# Nanobody variants against the strand and helix surface of Rpo11

This site on DNA-directed RNA polymerase subunit Rpo11 poses a mixed chemical problem. An exposed strand offers backbone hydrogen bonds, while the helix beside it presents small hydrophobic side chains among long, positively charged ones. The binder, a nanobody (VHH), has to accommodate all of these at once. Every structure and outcome here is computed, and none of the binders has been made or assayed.

Target sequence: MGRCMKITILKKEKDYLEFTVEGENETLLEPLKNALLRDEAVEYANYYIRHPKLDHPVFYVKVIEGKPQNAVKRAARAVVNYYKELLNDFKMKSERYEN

Starting nanobody: ELQLVESGGGLVQAGGSLTVSCAASGRTSSIDVMGWSRQAPGKERELVAVIIRVIVTIYADTVKGRFTISRDNAKNTLYLQMNSLKPEDTAMYYCAADLADDPDYEYWGQGTQVTVSG

Structure prediction before any mutation:
């Protein structure tokens, strides 16, 4: 389990980026959106799924300063930290429950 | 201080494969983000691929499905496996790493040349 999320950049402009997200499941979509929206450099961010069974989610993000790909990098880093904490908490609760 | 040294570049025929490597030394335990960028003559440097703690990968659309980024933490080495190479992939390939929450990479290697003849 070394990789949970694959991002592919679709469209890149000076202050705007579109990208797809692939993963084991889509439970990280809302955390990624929220991490982007908490970033002070981000003007707006959201995602959509054009064809749920055929297409991966497409995110779009616009920044008011800096490069949009850096905002995505920061958000992805935050999601990675959140995901690792969630997994660790689950293991701790599972041990108590079984013992 | 962190040092990055790329290797593995060379001449390859279109349709071929090549792996480039980036050896990290120095303060390697603090590396959270590594990536590859490339620059062709007369063009801007462009992001190719990024890896974050081996959990998240990010790829440019132009290389999706053909390139794979990976990292061996025990060897402190970053890899880029390049398949189905095209003449348009000809560029100097640079390794980069980030030791802090700075949005730009703090450290860069000197690059390794990849030339695809077709």

Residues are numbered sequentially along each chain, without an antibody numbering scheme. In the starting model, binder residues I55, T57 and Y59 of CDR2, with framework residue D61, pair their backbone with the target's from C4 to I9. The binder's I52 and V56 lean on the target helix, and CDR1 and CDR3 meet its K73 and R77. Each mutant is made from the best design so far and compared with it.

## R53G

Binder R53, in CDR2, rests against target V80, with its positive charge near that of target K84. With glycine here, the mutant is expected to be a weaker binder. It has no reliable modelled pose. Losing the side chain's packing and loosening the loop may cost more than relieving the repulsion gains.

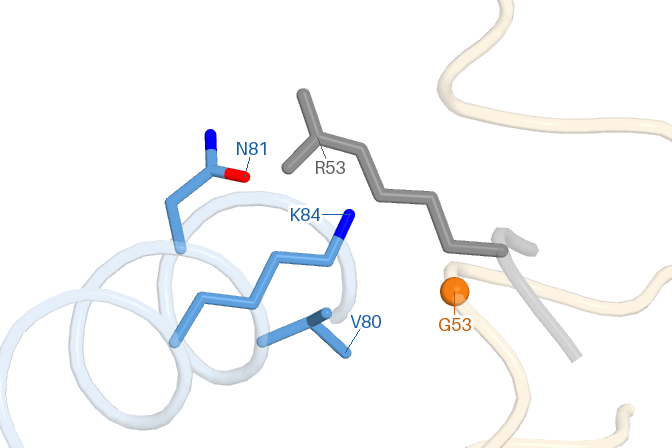
R53G near target V80, N81 and K84, with the old side chain in gray, the new residue in orange and target residues in blue. Throughout, dashed lines are the polar contacts of just the one model drawn; the text follows the consensus of the predictions, so the two can differ.

## V56M

Methionine replaces the CDR2 valine that touches M5 on the target strand and V80 on the helix. A much weaker binder is expected, and its placement on the target is uncertain. The space between strand and helix may be too tight for a longer side chain.

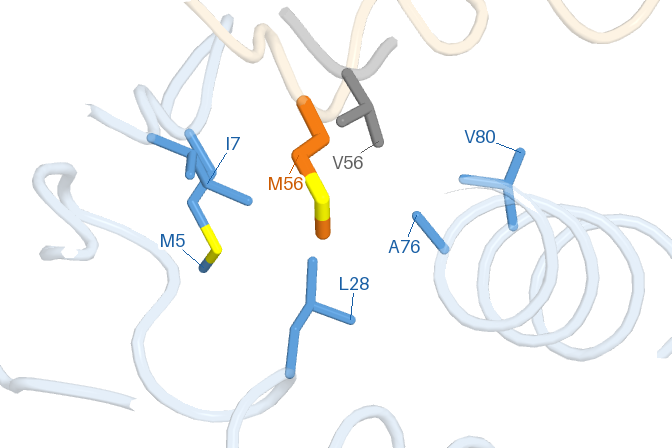
V56M with target M5, I7, L28, A76 and V80.

## V33E

In CDR1, binder V33 lies against target K73, and this edit makes it a glutamate. The mutant is expected to be a far weaker binder. No dependable pose emerges. Despite the lysine nearby, a carboxylate in this packing position may lose its water without reaching a good salt bridge geometry.

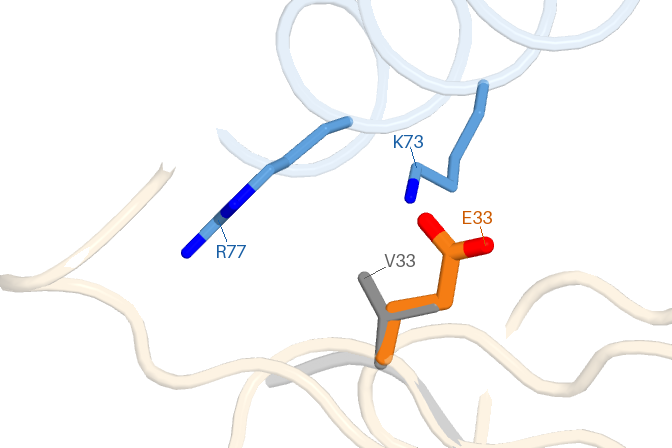
V33E laid onto the earlier design's pose, beside target K73 and R77.

## I55G

Binder I55 makes backbone hydrogen bonds with target C4 and M5 and nestles against C4 and V80. Cutting it back to glycine is expected to give a much weaker binder. The model cannot place this mutant with confidence. Glycine keeps the backbone groups, so the likely costs are lost hydrophobic contact and a floppier CDR2.

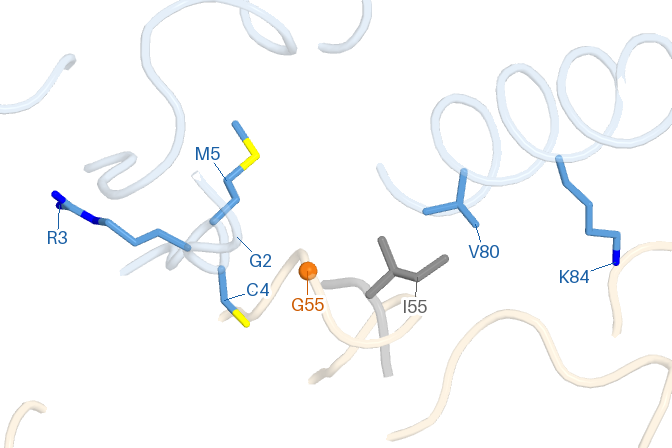
I55G with target C4, M5, V80 and K84 among the residues shown.

## Y59R

Arginine takes the place of binder Y59, which lies along target K6 and pairs its backbone with I7 and I9. The expected result is a far weaker binder, with no trustworthy pose. Trading an aromatic ring for a positive charge beside a lysine plausibly turns good packing into repulsion.

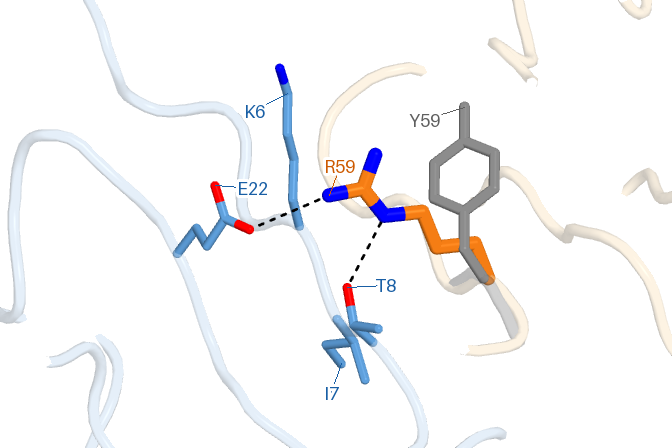
Y59R beside target K6, I7, T8 and E22.

## V56L

Binder V56, in contact with target M5 and V80, now becomes leucine. This mutant is expected to be a much weaker binder, and its position on the target is unresolved. Leucine and methionine are both hydrophobic, so the position probably depends on valine's small size or its strand-favoring beta branch.

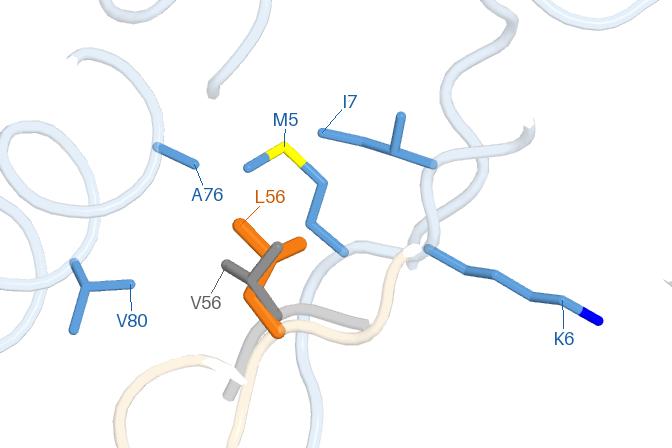
V56L overlaid on the earlier design's pose, with target M5, K6, I7, A76 and V80.

## Y59W

Tryptophan replaces the binder tyrosine that covers target K6. The mutant is expected to be a stronger binder and becomes the best design so far.

W59 keeps the K6 contact and the backbone bonds to target I7 and I9. Binder D61 now touches target T8, binder K64 hydrogen bonds to it, and binder E106 gains a salt bridge with target K73. Binder I55 no longer rests on target C4, and binder A100 loses its backbone bond to target R77. The broader ring may cover the lysine's hydrocarbon stem better, without the charge that arginine brings.

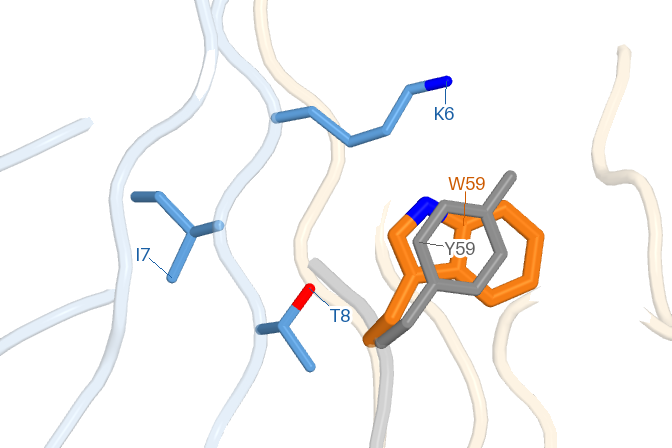
Y59W with target K6, I7 and T8.

## T57M

Binder T57 sits in the middle of the paired strand, bonded through its backbone to target M5 and I7. With methionine there, a far weaker binder is expected. The prediction settles on no clear pose. A short, beta-branched threonine probably supports close strand pairing in a way that a long side chain cannot.

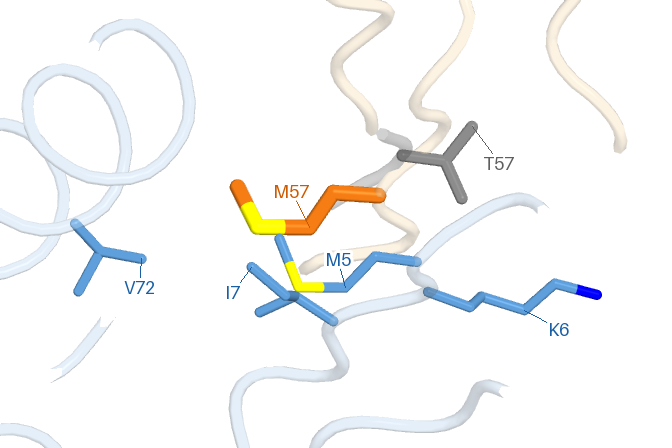
T57M laid onto the earlier design's pose, near target M5, K6, I7 and V72.

## D98E

In CDR3, binder D98 forms a salt bridge with target K73, and glutamate extends that charge by one methylene. The edit is expected to make a stronger binder and is carried forward with Y59W.

Binder E98 bridges both target K73 and R77 and also lies against R77, which suggests that the extra reach matters. The pose shifts as well. Binder I51 and T57 meet target Y97 and binder V54 meets target E95, while binder K64 lets go of target T8 and E22.

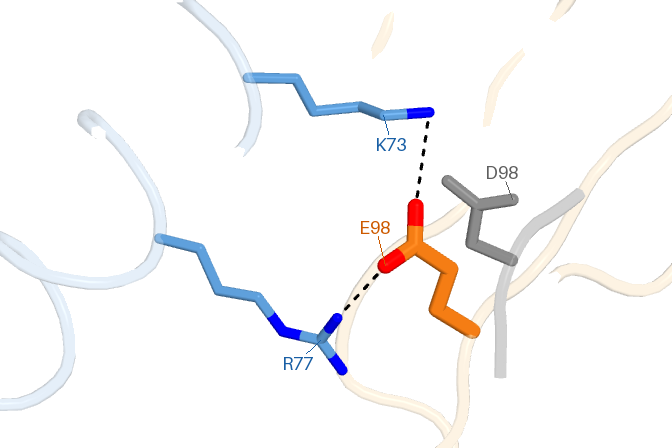
D98E with target K73 and R77.

## W59Y

In the shifted pose, binder W59 touches target K6 and the target's C-terminal Y97, E98 and N99. Returning it to tyrosine is expected to yield a weaker binder, so tryptophan stays.

Y59 retains the K6 contact and backbone pairing, but the pose moves again. The contacts with the target's C-terminal end drop away, while binder K64 regains target T8. The larger ring is now favored in two backgrounds, plausibly because it offers more packing surface.

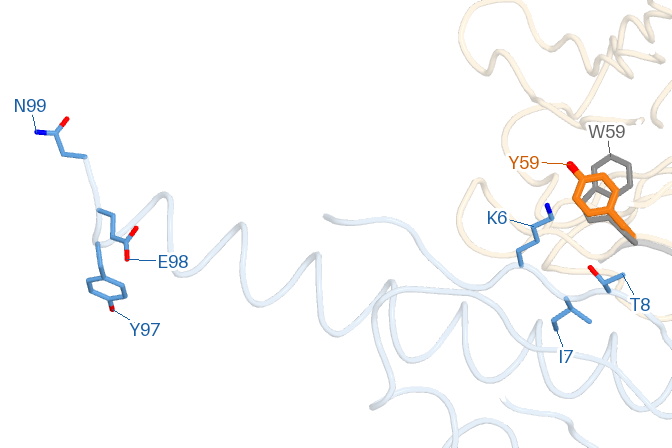
W59Y with target K6, I7, T8, Y97, E98 and N99.

## I31V

Binder I31, in CDR1, has no consistent contact with the target and is shortened to valine. The mutant is expected to bind about equally well and is not kept. V31 finds no lasting partner either, which probably explains why a methyl group matters so little.

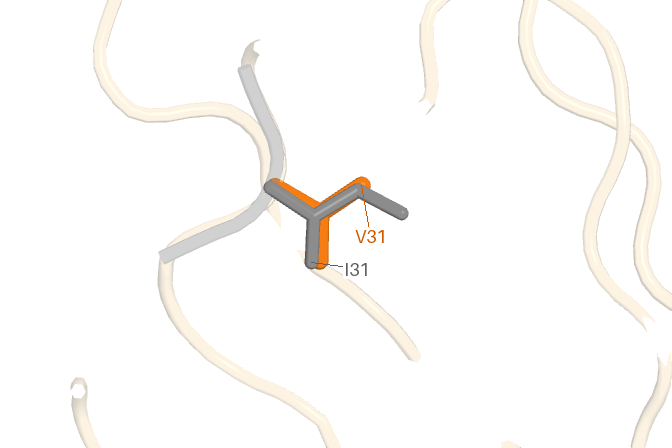
I31V, with no target residue close enough to be drawn.

## R53D

In the best design so far, binder R53 touches target V80 and forms a salt bridge with target D89. Aspartate reverses its charge. A stronger binder is expected, and the edit joins Y59W+D98E.

D53 keeps the V80 contact and pairs with target K84. Binder I55 also settles against K84, and binder K64 recovers its salt bridge with target E22, although binder I51, T57 and W59 lose target Y97. The likely benefit is an acid beside a lysine with the packing preserved, neither of which glycine supplies.

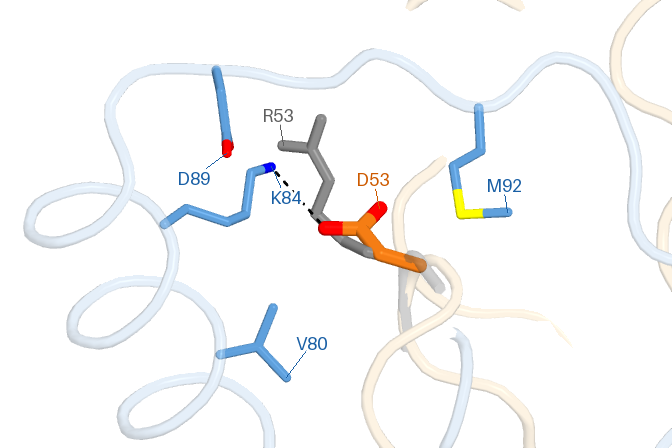
R53D with target V80, K84, D89 and M92.

## D53Y

Tyrosine replaces binder D53, the partner of target V80 and K84. This mutant is expected to be a weaker binder, so aspartate remains.

Y53 still touches V80, but the salt bridge is gone. Binder I55 loses target Y83 and K84, and binder D61 no longer rests on target T8. Contacts with target Y97 return but apparently do not compensate, suggesting that charge is worth more than bulk here.

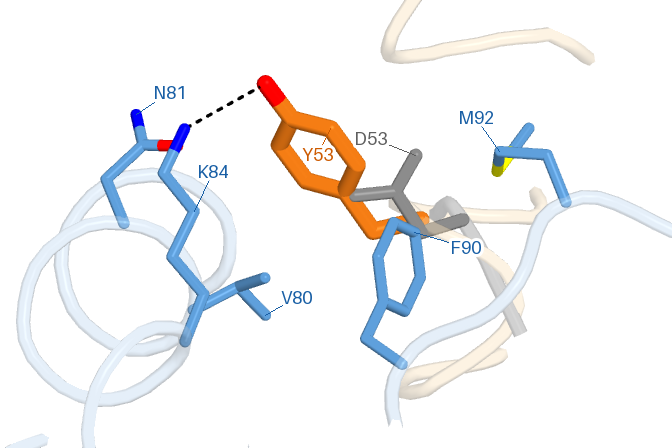
D53Y with target V80, N81, K84, F90 and M92.

## T57L

Binder T57, whose backbone pairs with target M5 and I7, changes to leucine. The expectation is a much weaker binder.

L57 touches I7 but loses the backbone bonds, and the pose shifts. Binder I55 gives up its own backbone bond to target M5, instead pressing against M5, A76 and V79. The salt bridge from binder D53 to target K84 breaks, and binder V33 leaves target R77. Together with T57M, this suggests that larger side chains here pry the strands apart.

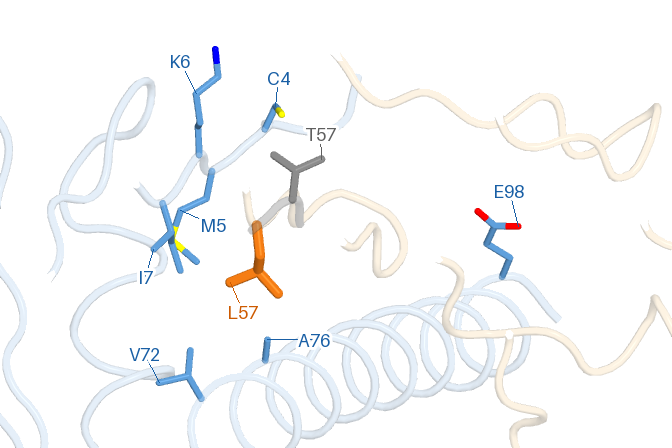
T57L with target M5, K6, I7, V72 and A76 among the residues shown.

## D32E

Binder D32, in CDR1, makes a salt bridge with target R77. Lengthened to glutamate, it gives a mutant expected to be neither a stronger nor a weaker binder, and the edit is not retained. E32 keeps the bridge and adds packing against R77, while binder D53 loses target V80 and binder K64 loses target E22. These changes may cancel.

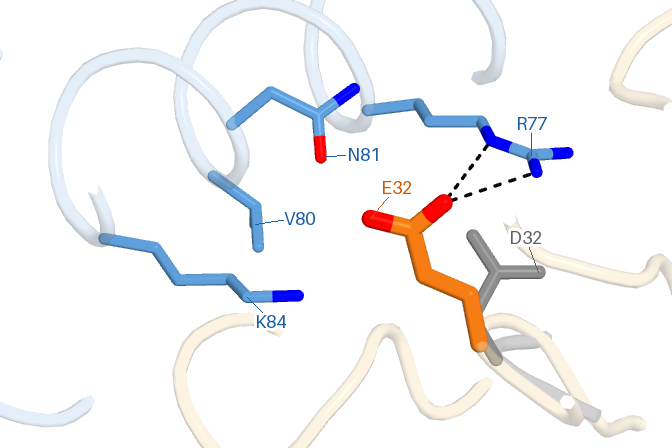
D32E with target R77, V80, N81 and K84.

## L99E

Glutamate replaces binder L99 in CDR3, whose backbone hydrogen bonds to target R77. Expected binding is essentially unchanged, and leucine stays. E99 makes the same backbone bond and adds no salt bridge, so the side chain seems to contribute little.

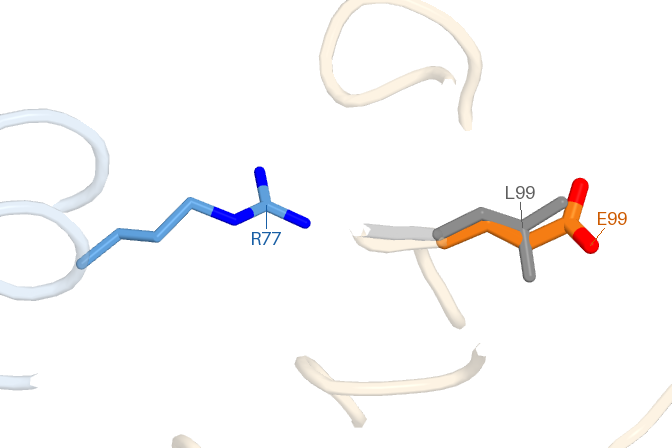
L99E beside target R77.

## I52R

Binder I52, in CDR2, sits against target A76, R77 and V80 and is changed to arginine. The mutant is expected to be a far weaker binder. No convincing complex is predicted. A long, positive side chain probably fits poorly on this small hydrophobic patch, especially with target K73 and R77 alongside.

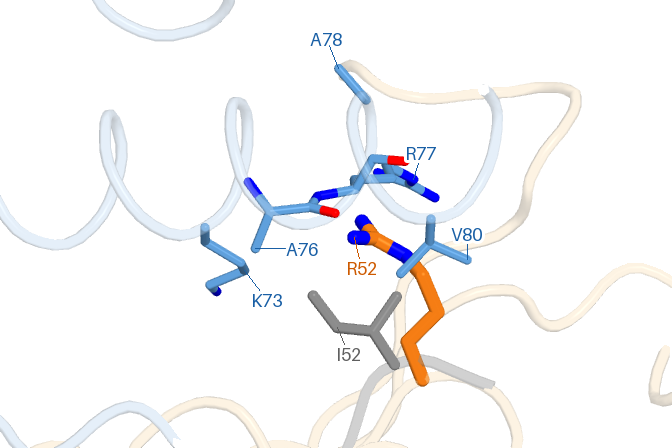
I52R overlaid on the earlier design's pose, with target K73, A76, R77, A78 and V80.

## R53D+Y59W+D98E

The best design overall carries R53D+Y59W+D98E. It is expected to be a much stronger binder than the starting nanobody, and its interface is predicted with confidence.

Final sequence: ELQLVESGGGLVQAGGSLTVSCAASGRTSSIDVMGWSRQAPGKERELVAVIIDVIVTIWADTVKGRFTISRDNAKNTLYLQMNSLKPEDTAMYYCAAELADDPDYEYWGQGTQVTVSG

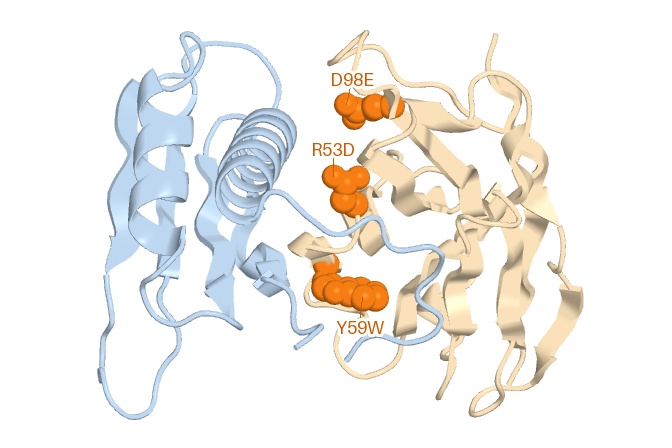
The whole final complex, with the target in pale blue, the binder in pale orange and the side chains changed by R53D+Y59W+D98E as orange spheres.

## What Rpo11 wants from a binder

The predictions favor a binder that pairs its backbone with target M5, I7 and I9 through positions 55, 57, 59 and 61. In and around that strand they favor beta-branched side chains: isoleucine at binder positions 52 and 55 and valine at 56 to cover the patch around target V80, and a compact threonine at 57. Position 59 does best with a broad aromatic ring over target K6, tryptophan ahead of tyrosine.

Around this core, the predictions favor acids that reach the helix's basic residues. Binder D53 pairs with target K84, and binder E98 spans target K73 and R77, joined by binder E106 on K73 and either acid at binder position 32 on R77. Negative charge is not useful everywhere: glutamate makes no predicted difference at binder position 99 and is strongly disfavored in place of V33.

The changes to avoid in the binder, on these predictions, are longer side chains at 56 and 57, glycine at 53 or 55, tyrosine in place of the acid at 53, and arginine at 52 or 59.